# Nanobody swaps on the helical face of a molybdenum transport protein

The surface this nanobody covers is a mostly helical patch, bordered by strands and loops, on a molybdenum transport protein from Methylococcales. It mixes aromatic and other nonpolar side chains with charges of both signs.

Target sequence: MPKFTKKTASREEGAGIEPSGISTPENFPQSLPRLKLSVRLMHGDEIALGPGKSELLSAIARTGSISAAGKSMNMSYRRAWMLVEVMNRCFKCPLVETAKGGSHGGGAWLTPLGKEVLSHYQVMDEASKQVATAYLKLFENMMAEWKSVHADLPS

Starting nanobody: QVQLQESGGGSVQAGGSLRLSCVASGSTIIPLFMDWYRQAPGKQRELVAGIPKDGEAVYGDFVKGRFTISRDNAKNTVYLQMDSLKPEDTAVYYCAALYYSSSGEFTDYWGHGTQVTVSS

The predicted pose of the binder on its target:
Amino acid sequence: MPKFTKKTASREEGAGIEPSGISTPENFPQSLPRLKLSVRLMHGDEIALGPGKSELLSAIARTGSISAAGKSMNMSYRRAWMLVEVMNRCFKCPLVETAKGGSHGGGAWLTPLGKEVLSHYQVMDEASKQVATAYLKLFENMMAEWKSVHADLPS
Amino acid sequence: QVQLQESGGGSVQAGGSLRLSCVASGSTIIPLFMDWYRQAPGKQRELVAGIPKDGEAVYGDFVKGRFTISRDNAKNTVYLQMDSLKPEDTAVYYCAALYYSSSGEFTDYWGHGTQVTVSS
Repeated sequence: MPKFTKKTASREEGAGIEPSGISTPENFPQSLPRLKLSVRLMHGDEIALGPGKSELLSAIARTGSISAAGKSMNMSYRRAWMLVEVMNRCFKCPLVETAKGGSHGGGAWLTPLGKEVLSHYQVMDEASKQVATAYLKLFENMMAEWKSVHADLPS
Repeated sequence: QVQLQESGGGSVQAGGSLRLSCVASGSTIIPLFMDWYRQAPGKQRELVAGIPKDGEAVYGDFVKGRFTISRDNAKNTVYLQMDSLKPEDTAVYYCAALYYSSSGEFTDYWGHGTQVTVSS
């Protein structure tokens, strides 16, 4: 049942929403190439910060809880806490602090260093994407037509 | 090396209580987590409760305030107090502990499990 799709520019039921007369030349899939960039700051052999950890920091700031942040990213609470432990070990001071709450439970938040580190990462990541995107046009005429139907295994 | 031993399982009537214990031996390192999971026949294993060394306990959604996890660091023991038990709580309950060493390695240890059976 999993749909492994190769998609031509013709029809596969795309977003059913549309205004139906306008961009419905049949399968109007995402036909342009795109970049997926992953910048990782290393501390020895450990990843101190990367796309996943930066997203987790943002989610902690938004939710006030490591477990809730992990849940919002479809991540187990164990995984979320492991990533926080690694980040807190990689920097001079913790990026995330927690409280063992009383009757209402505990919480988590970014420290001043955590906020600064996240901000720096986001700036660096955006600048890196802009540079890399400038090169994307070099590949457009060389790439095959995209298809949404996945090849049969072992195809 | 690290060994986890569960105890306290057994049979009770619906509405009853049980207290599970898990003793960790073989290391002086305090684990990052001590957790309880359960697995009923035909179901996937699921988190019941977890207690980080430096944070608040976490509970599975189905617990709804009926269970309480706690630690006794002097005895290297984690407990699960289970109250208002329901037949749906019937499962094998597993203790797990996650260690994070000074060398940056995570190591996960699991107990052999203890059966909990709740009769209606």

Nothing here has been tested at the bench, and all structures and binding outcomes come from computation. Numbering runs sequentially along each chain, rather than following an antibody scheme. Each candidate carries one or two swaps in the binder and is compared with the incumbent, the best design so far.

## P52I

P52I, in CDR2, is predicted to bind more weakly. Isoleucine touches target W81 as proline does, but the pose shifts and contacts with target T98, G106 and E46 disappear. Proline's rigid ring may help position the loop.

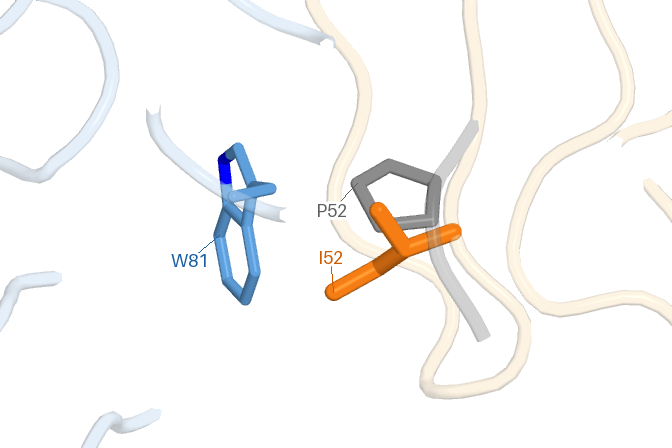
P52I beside target W81, with the old side chain gray, the new one orange and target residues blue. Only one of the repeated predictions is pictured each time, with dashes for its possible hydrogen bonds; the description keeps to bonds found in a majority of the models.

## L32P

With L32P in CDR1, the ranking hardly moves. Proline rests on target M82, whereas leucine meets E85. The shifted pose gains contacts with target R78 and R79 but loses a hydrogen bond to T98, perhaps an even trade. The starting design stays.

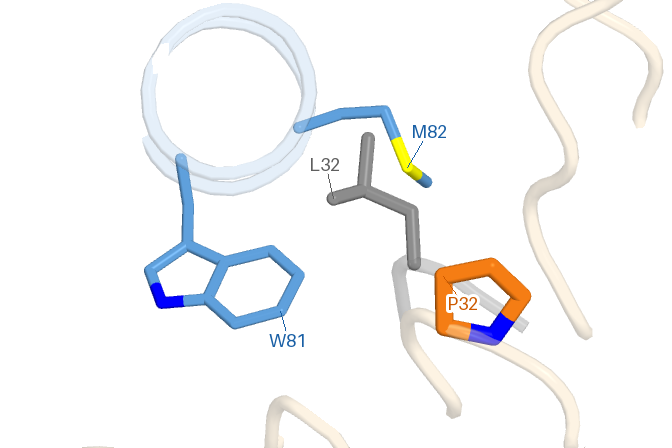
L32P near target W81 and M82.

## D54A and Y100I

Pairing D54A in CDR2 with Y100I in CDR3 leaves predicted binding about the same. Alanine keeps the hydrogen bond to target T98, which uses the binder's backbone. Isoleucine still touches target E85 but gives up tyrosine's contacts with E46 and R89. Neither swap is kept.

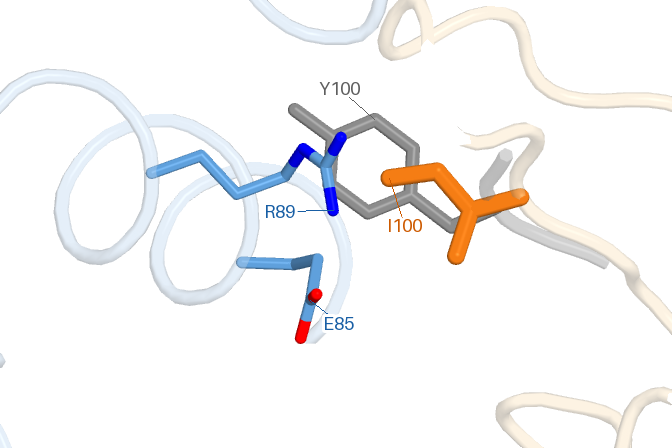
Y100I with target E85 and R89.

## F33I and E56Y

F33I in CDR1 plus E56Y in CDR2 ranks higher and becomes the incumbent. The smaller isoleucine retains phenylalanine's contacts with target Y77, R78 and W81, so an aromatic ring seems unnecessary. Tyrosine leaves the target loop around K100 and G106 for S65. Either swap could account for the gain.

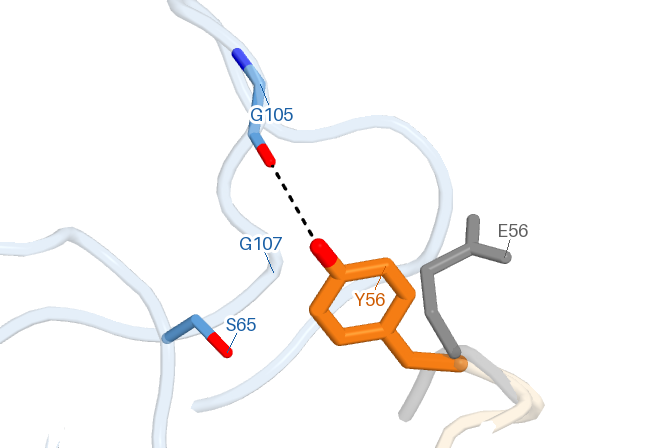
E56Y among target S65, G105 and G107.

## L32Y and Y109F

The candidate carrying L32Y and Y109F ranks far lower. Binder L32 lies against target E85, while Y109, in CDR3, only grazes target F4. No reliable pose emerges for the variant, so crowding by tyrosine at 32 is only a guess.

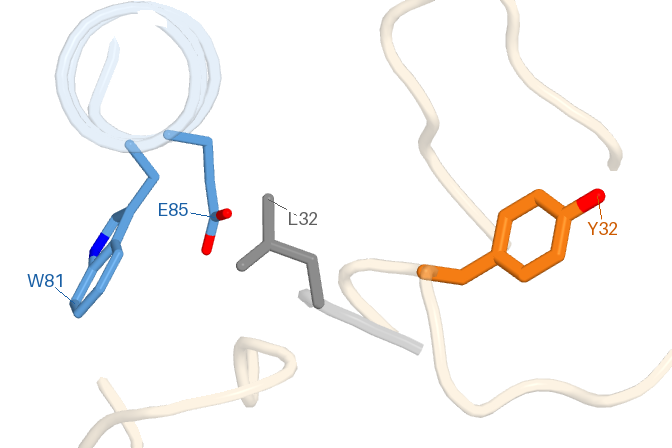
L32Y with target W81 and E85.

## L98I and Y100K

Two CDR3 swaps, L98I and Y100K, rank level with the incumbent and are dropped. Isoleucine preserves leucine's packing on target R78 and M82. Lysine, lying where tyrosine does, forms a salt bridge with target E85 but approaches the positive R89, so attraction and repulsion may cancel.

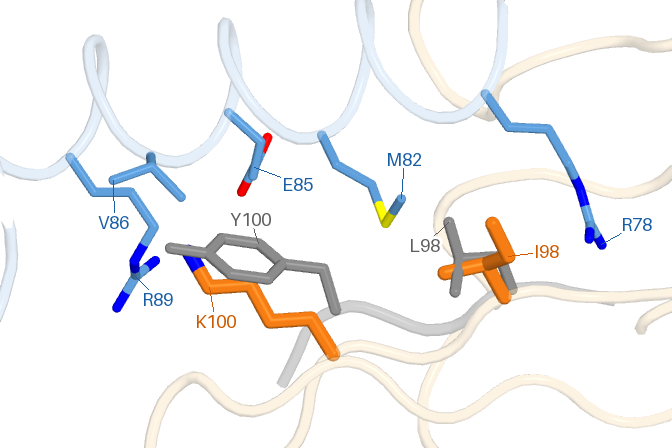
Y100K and L98I with target R78, M82, E85, V86 and R89.

## P52K

Predicted binding weakens with P52K. Lysine keeps the contact with target W81 and adds a salt bridge to E85, yet the pose moves and binder I33 leaves target R78. As with isoleucine, losing proline's shape may be the cost.

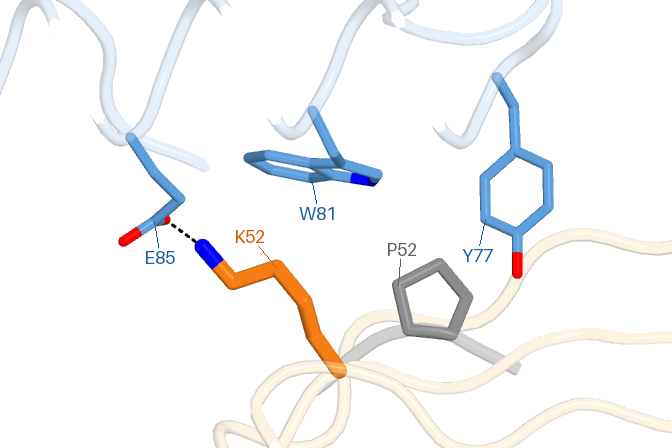
P52K near target Y77, W81 and E85.

## G50R and D54A

Together, G50R and D54A in CDR2 rank much lower. Both original residues sit at the margin of contact, binder G50 by target Y77, and the variant has no dependable pose. D54A has already appeared in a neutral pair, which casts suspicion, without proof, on the bulky arginine.

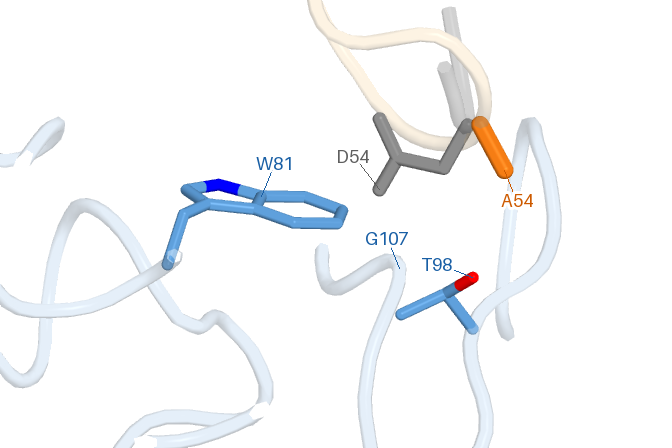
D54A overlaid on the earlier pose, with target W81, T98 and G107.

## L32P on the I33 and Y56 background

On this incumbent, L32P ranks lower. Proline again trades target E85 for M82, but now binder I33 loses target W81 and binder F106 loses V86, despite gains elsewhere. A swap's effect apparently depends on the residues around it.

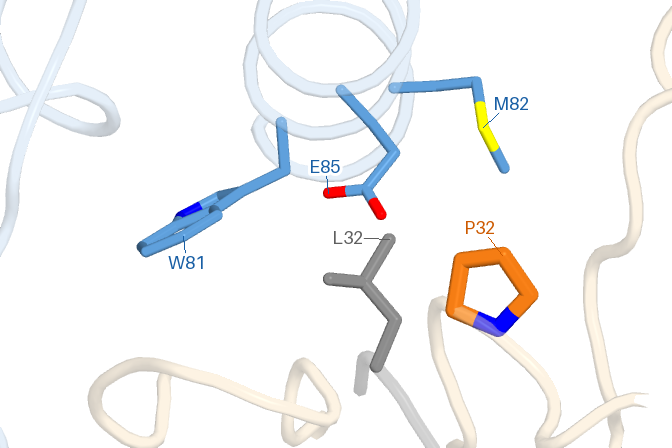
L32P with target W81, M82 and E85.

## D35E and F106W

Combining D35E in CDR1 with F106W in CDR3 gives tighter predicted binding, and both are carried forward. The longer glutamate keeps aspartate's hydrogen bond to target Y77 and salt bridge to R78. Tryptophan covers target M82 and V86, as phenylalanine does, and also reaches E85. Its broader ring may outweigh a few contacts lost elsewhere, though neither swap is tested alone.

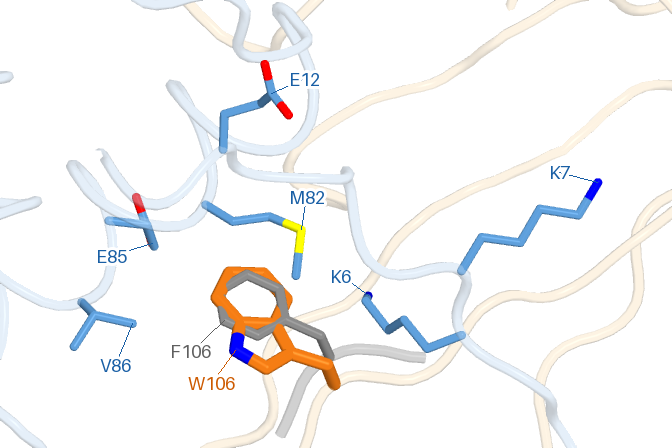
F106W with target K6, K7, E12, M82, E85 and V86.

## Y56F and L98I

Y56F with L98I falls far lower in the ranking. In the current incumbent, binder Y56 hydrogen-bonds to the backbone of target G102, G105 and G106, whereas phenylalanine lacks the hydroxyl and scarcely meets the target. Isoleucine keeps target R78 but loses M82, and binder L32, P52 and W106 each shed a contact. The damage cannot be assigned to one swap.

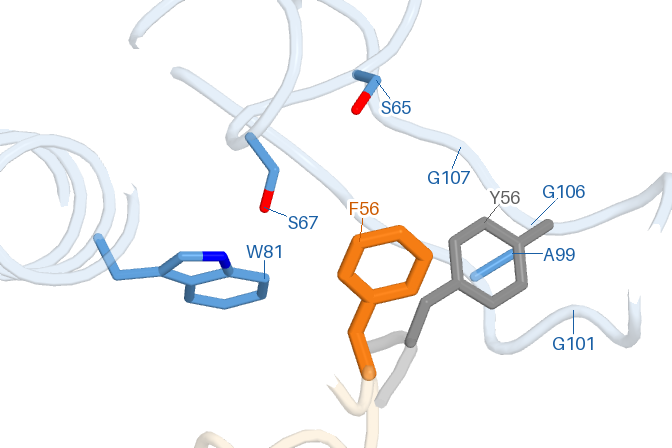
Y56F amid target S65, S67, W81, A99, G101, G106 and G107.

## K53R and G104S

The pairing of K53R in CDR2 and G104S in CDR3 is expected to bind more weakly. Serine turns a faint contact with target E46 into a hydrogen bond. Arginine keeps lysine's salt bridge to target E85 but comes close to R89, and that repulsion may contribute.

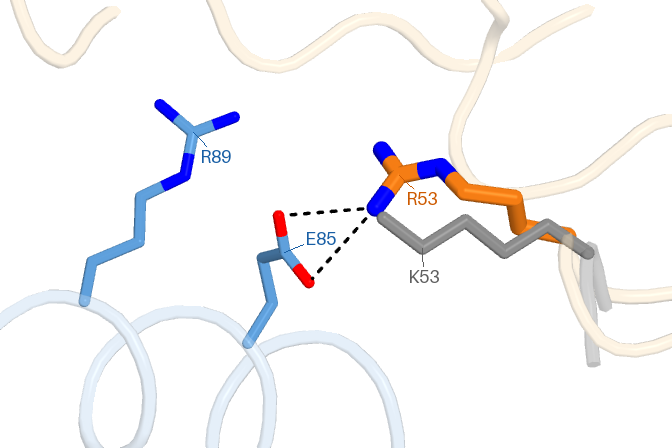
K53R beside target E85 and R89.

## L98R

L98R alone ranks far lower. Leucine nestles against target R78 and M82, while the arginine variant yields no trustworthy pose. A long, positive side chain plausibly suits neither the neighboring target arginine nor the greasy methionine.

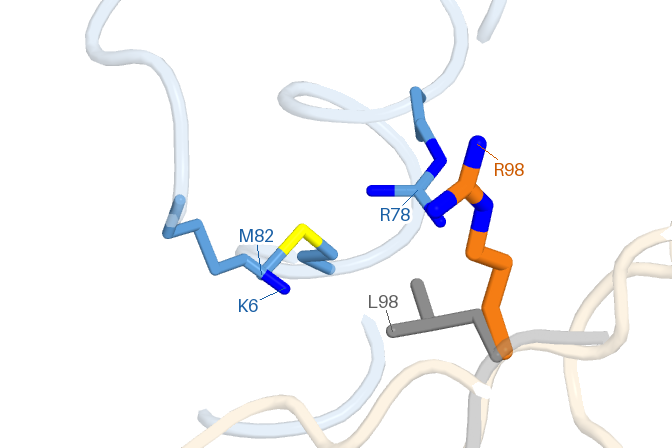
L98R overlaid on the earlier pose, with target K6, R78 and M82.

## I33L and D54L

Predicted binding is much weaker with I33L and D54L. In the incumbent, I33 sits against target Y77 and R78, and the D54 backbone bonds to target T98. The variant cannot be placed with confidence, leaving open whether altered branching at 33 or a hydrophobic residue at 54 is responsible.

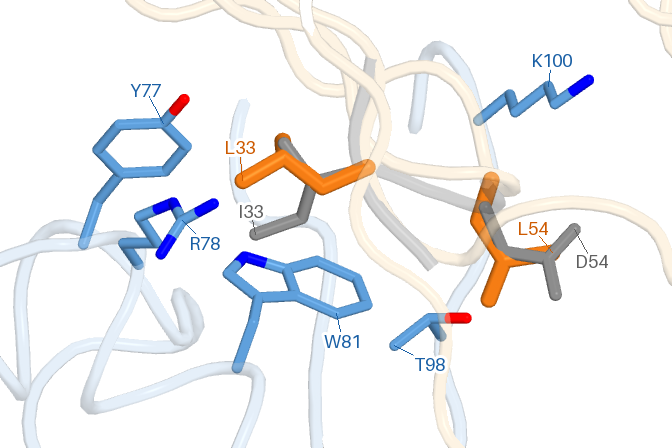
I33L and D54L overlaid on the earlier pose, with target Y77, R78, W81, T98 and K100.

## G50T

The single swap G50T ranks much lower. Threonine, like glycine, only brushes target Y77, but the pose shifts and binder I33 and E35 both lose their hold on that tyrosine. Along with the arginine candidate, this suggests little room for a side chain at 50.

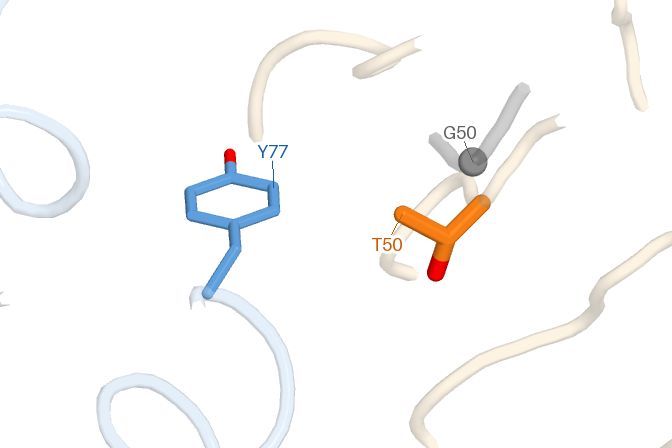
G50T next to target Y77.

## Y56E

Y56E, which restores the starting residue, is predicted to bind more tightly and becomes the incumbent. Tyrosine's hydrogen bonds to the target's glycine-rich loop vanish, and glutamate just skims target G106. The contacts do not explain the gain, but they caution against blaming the Y56F candidate's decline on lost hydrogen bonds alone.

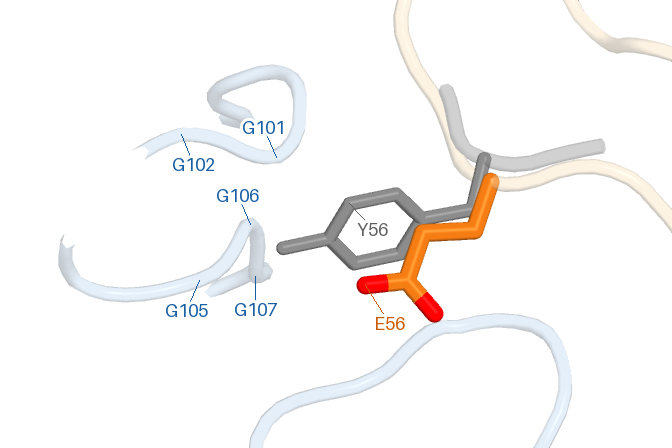
Y56E by target G101, G102, G105, G106 and G107.

## P52G and G104K

A lower rank follows P52G and G104K. Lysine makes a salt bridge with target E46, which glycine hardly reaches. At 52, however, proline's packing on target Y77 and W81 is largely gone, and the shifted pose loses hydrogen bonds to target T98 and R89. This fits the other proline replacements, although the lysine could share responsibility.

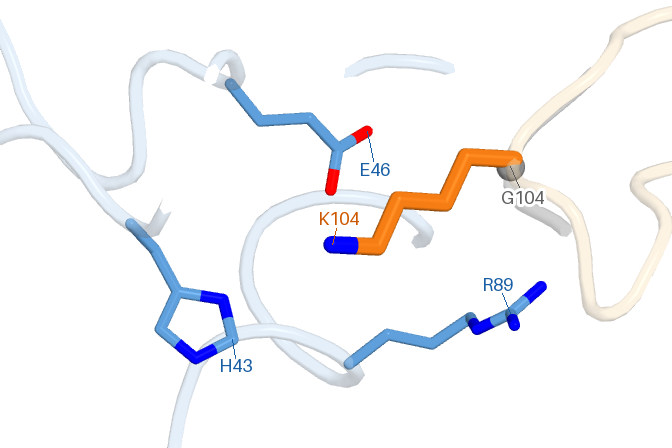
G104K with target H43, E46 and R89.

## L32F and V58S

The candidate with L32F and the CDR2 swap V58S ranks far lower. In the incumbent, L32 fits against target W81, M82 and E85, and V58 against target Y77. With no credible pose for the variant, excess bulk at 32 and lost nonpolar contact at 58 both remain possible causes.

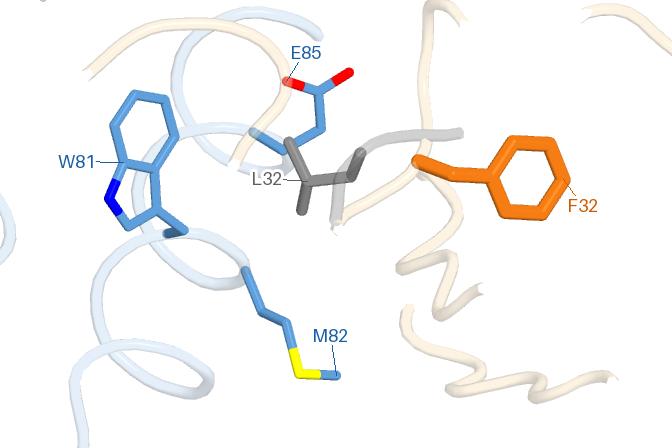
L32F overlaid on the earlier pose, with target W81, M82 and E85.

## The final design

The best design is the Y56E candidate, which differs from the start by F33I, D35E and F106W. It ranks far higher than the starting nanobody, and its interface is predicted with confidence.

Final nanobody: QVQLQESGGGSVQAGGSLRLSCVASGSTIIPLIMEWYRQAPGKQRELVAGIPKDGEAVYGDFVKGRFTISRDNAKNTVYLQMDSLKPEDTAVYYCAALYYSSSGEWTDYWGHGTQVTVSS

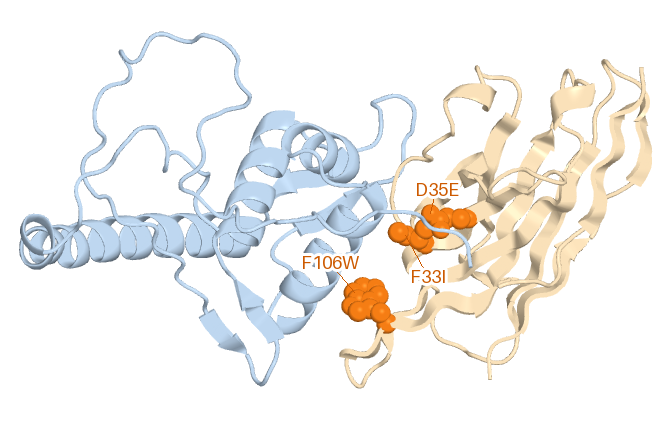
The final complex, with the target pale blue, the binder pale orange and side chains that differ from the start as orange spheres.

## What this target wants

The predictions favor nonpolar cover over the target's helical face. Binder I33, P52 and V58 surround target Y77, with P52 and L32 meeting W81. Leucine at binder 98 and a broad aromatic at 106 cover target M82, and the aromatic extends to E85 and V86.

Complementary polar groups complete the modelled interface. Acidic binder E35 and D108 pair with target R78, and binder K53 pairs with E85. Binder Y100 hydrogen-bonds to target E46, though it can be replaced in neutral pairs. The backbones of binder D54, S101 and S102 bond to target T98 and R89.

The predictions also favor keeping glycine at binder 50, proline at 52 and glutamate over tyrosine at 56. They argue against arginine at 98 and, less firmly, against aromatics at 32 or extra positive charge near target R89. An added salt bridge or hydrogen bond is no guarantee of tighter predicted binding, especially when the pose shifts and existing contacts are lost.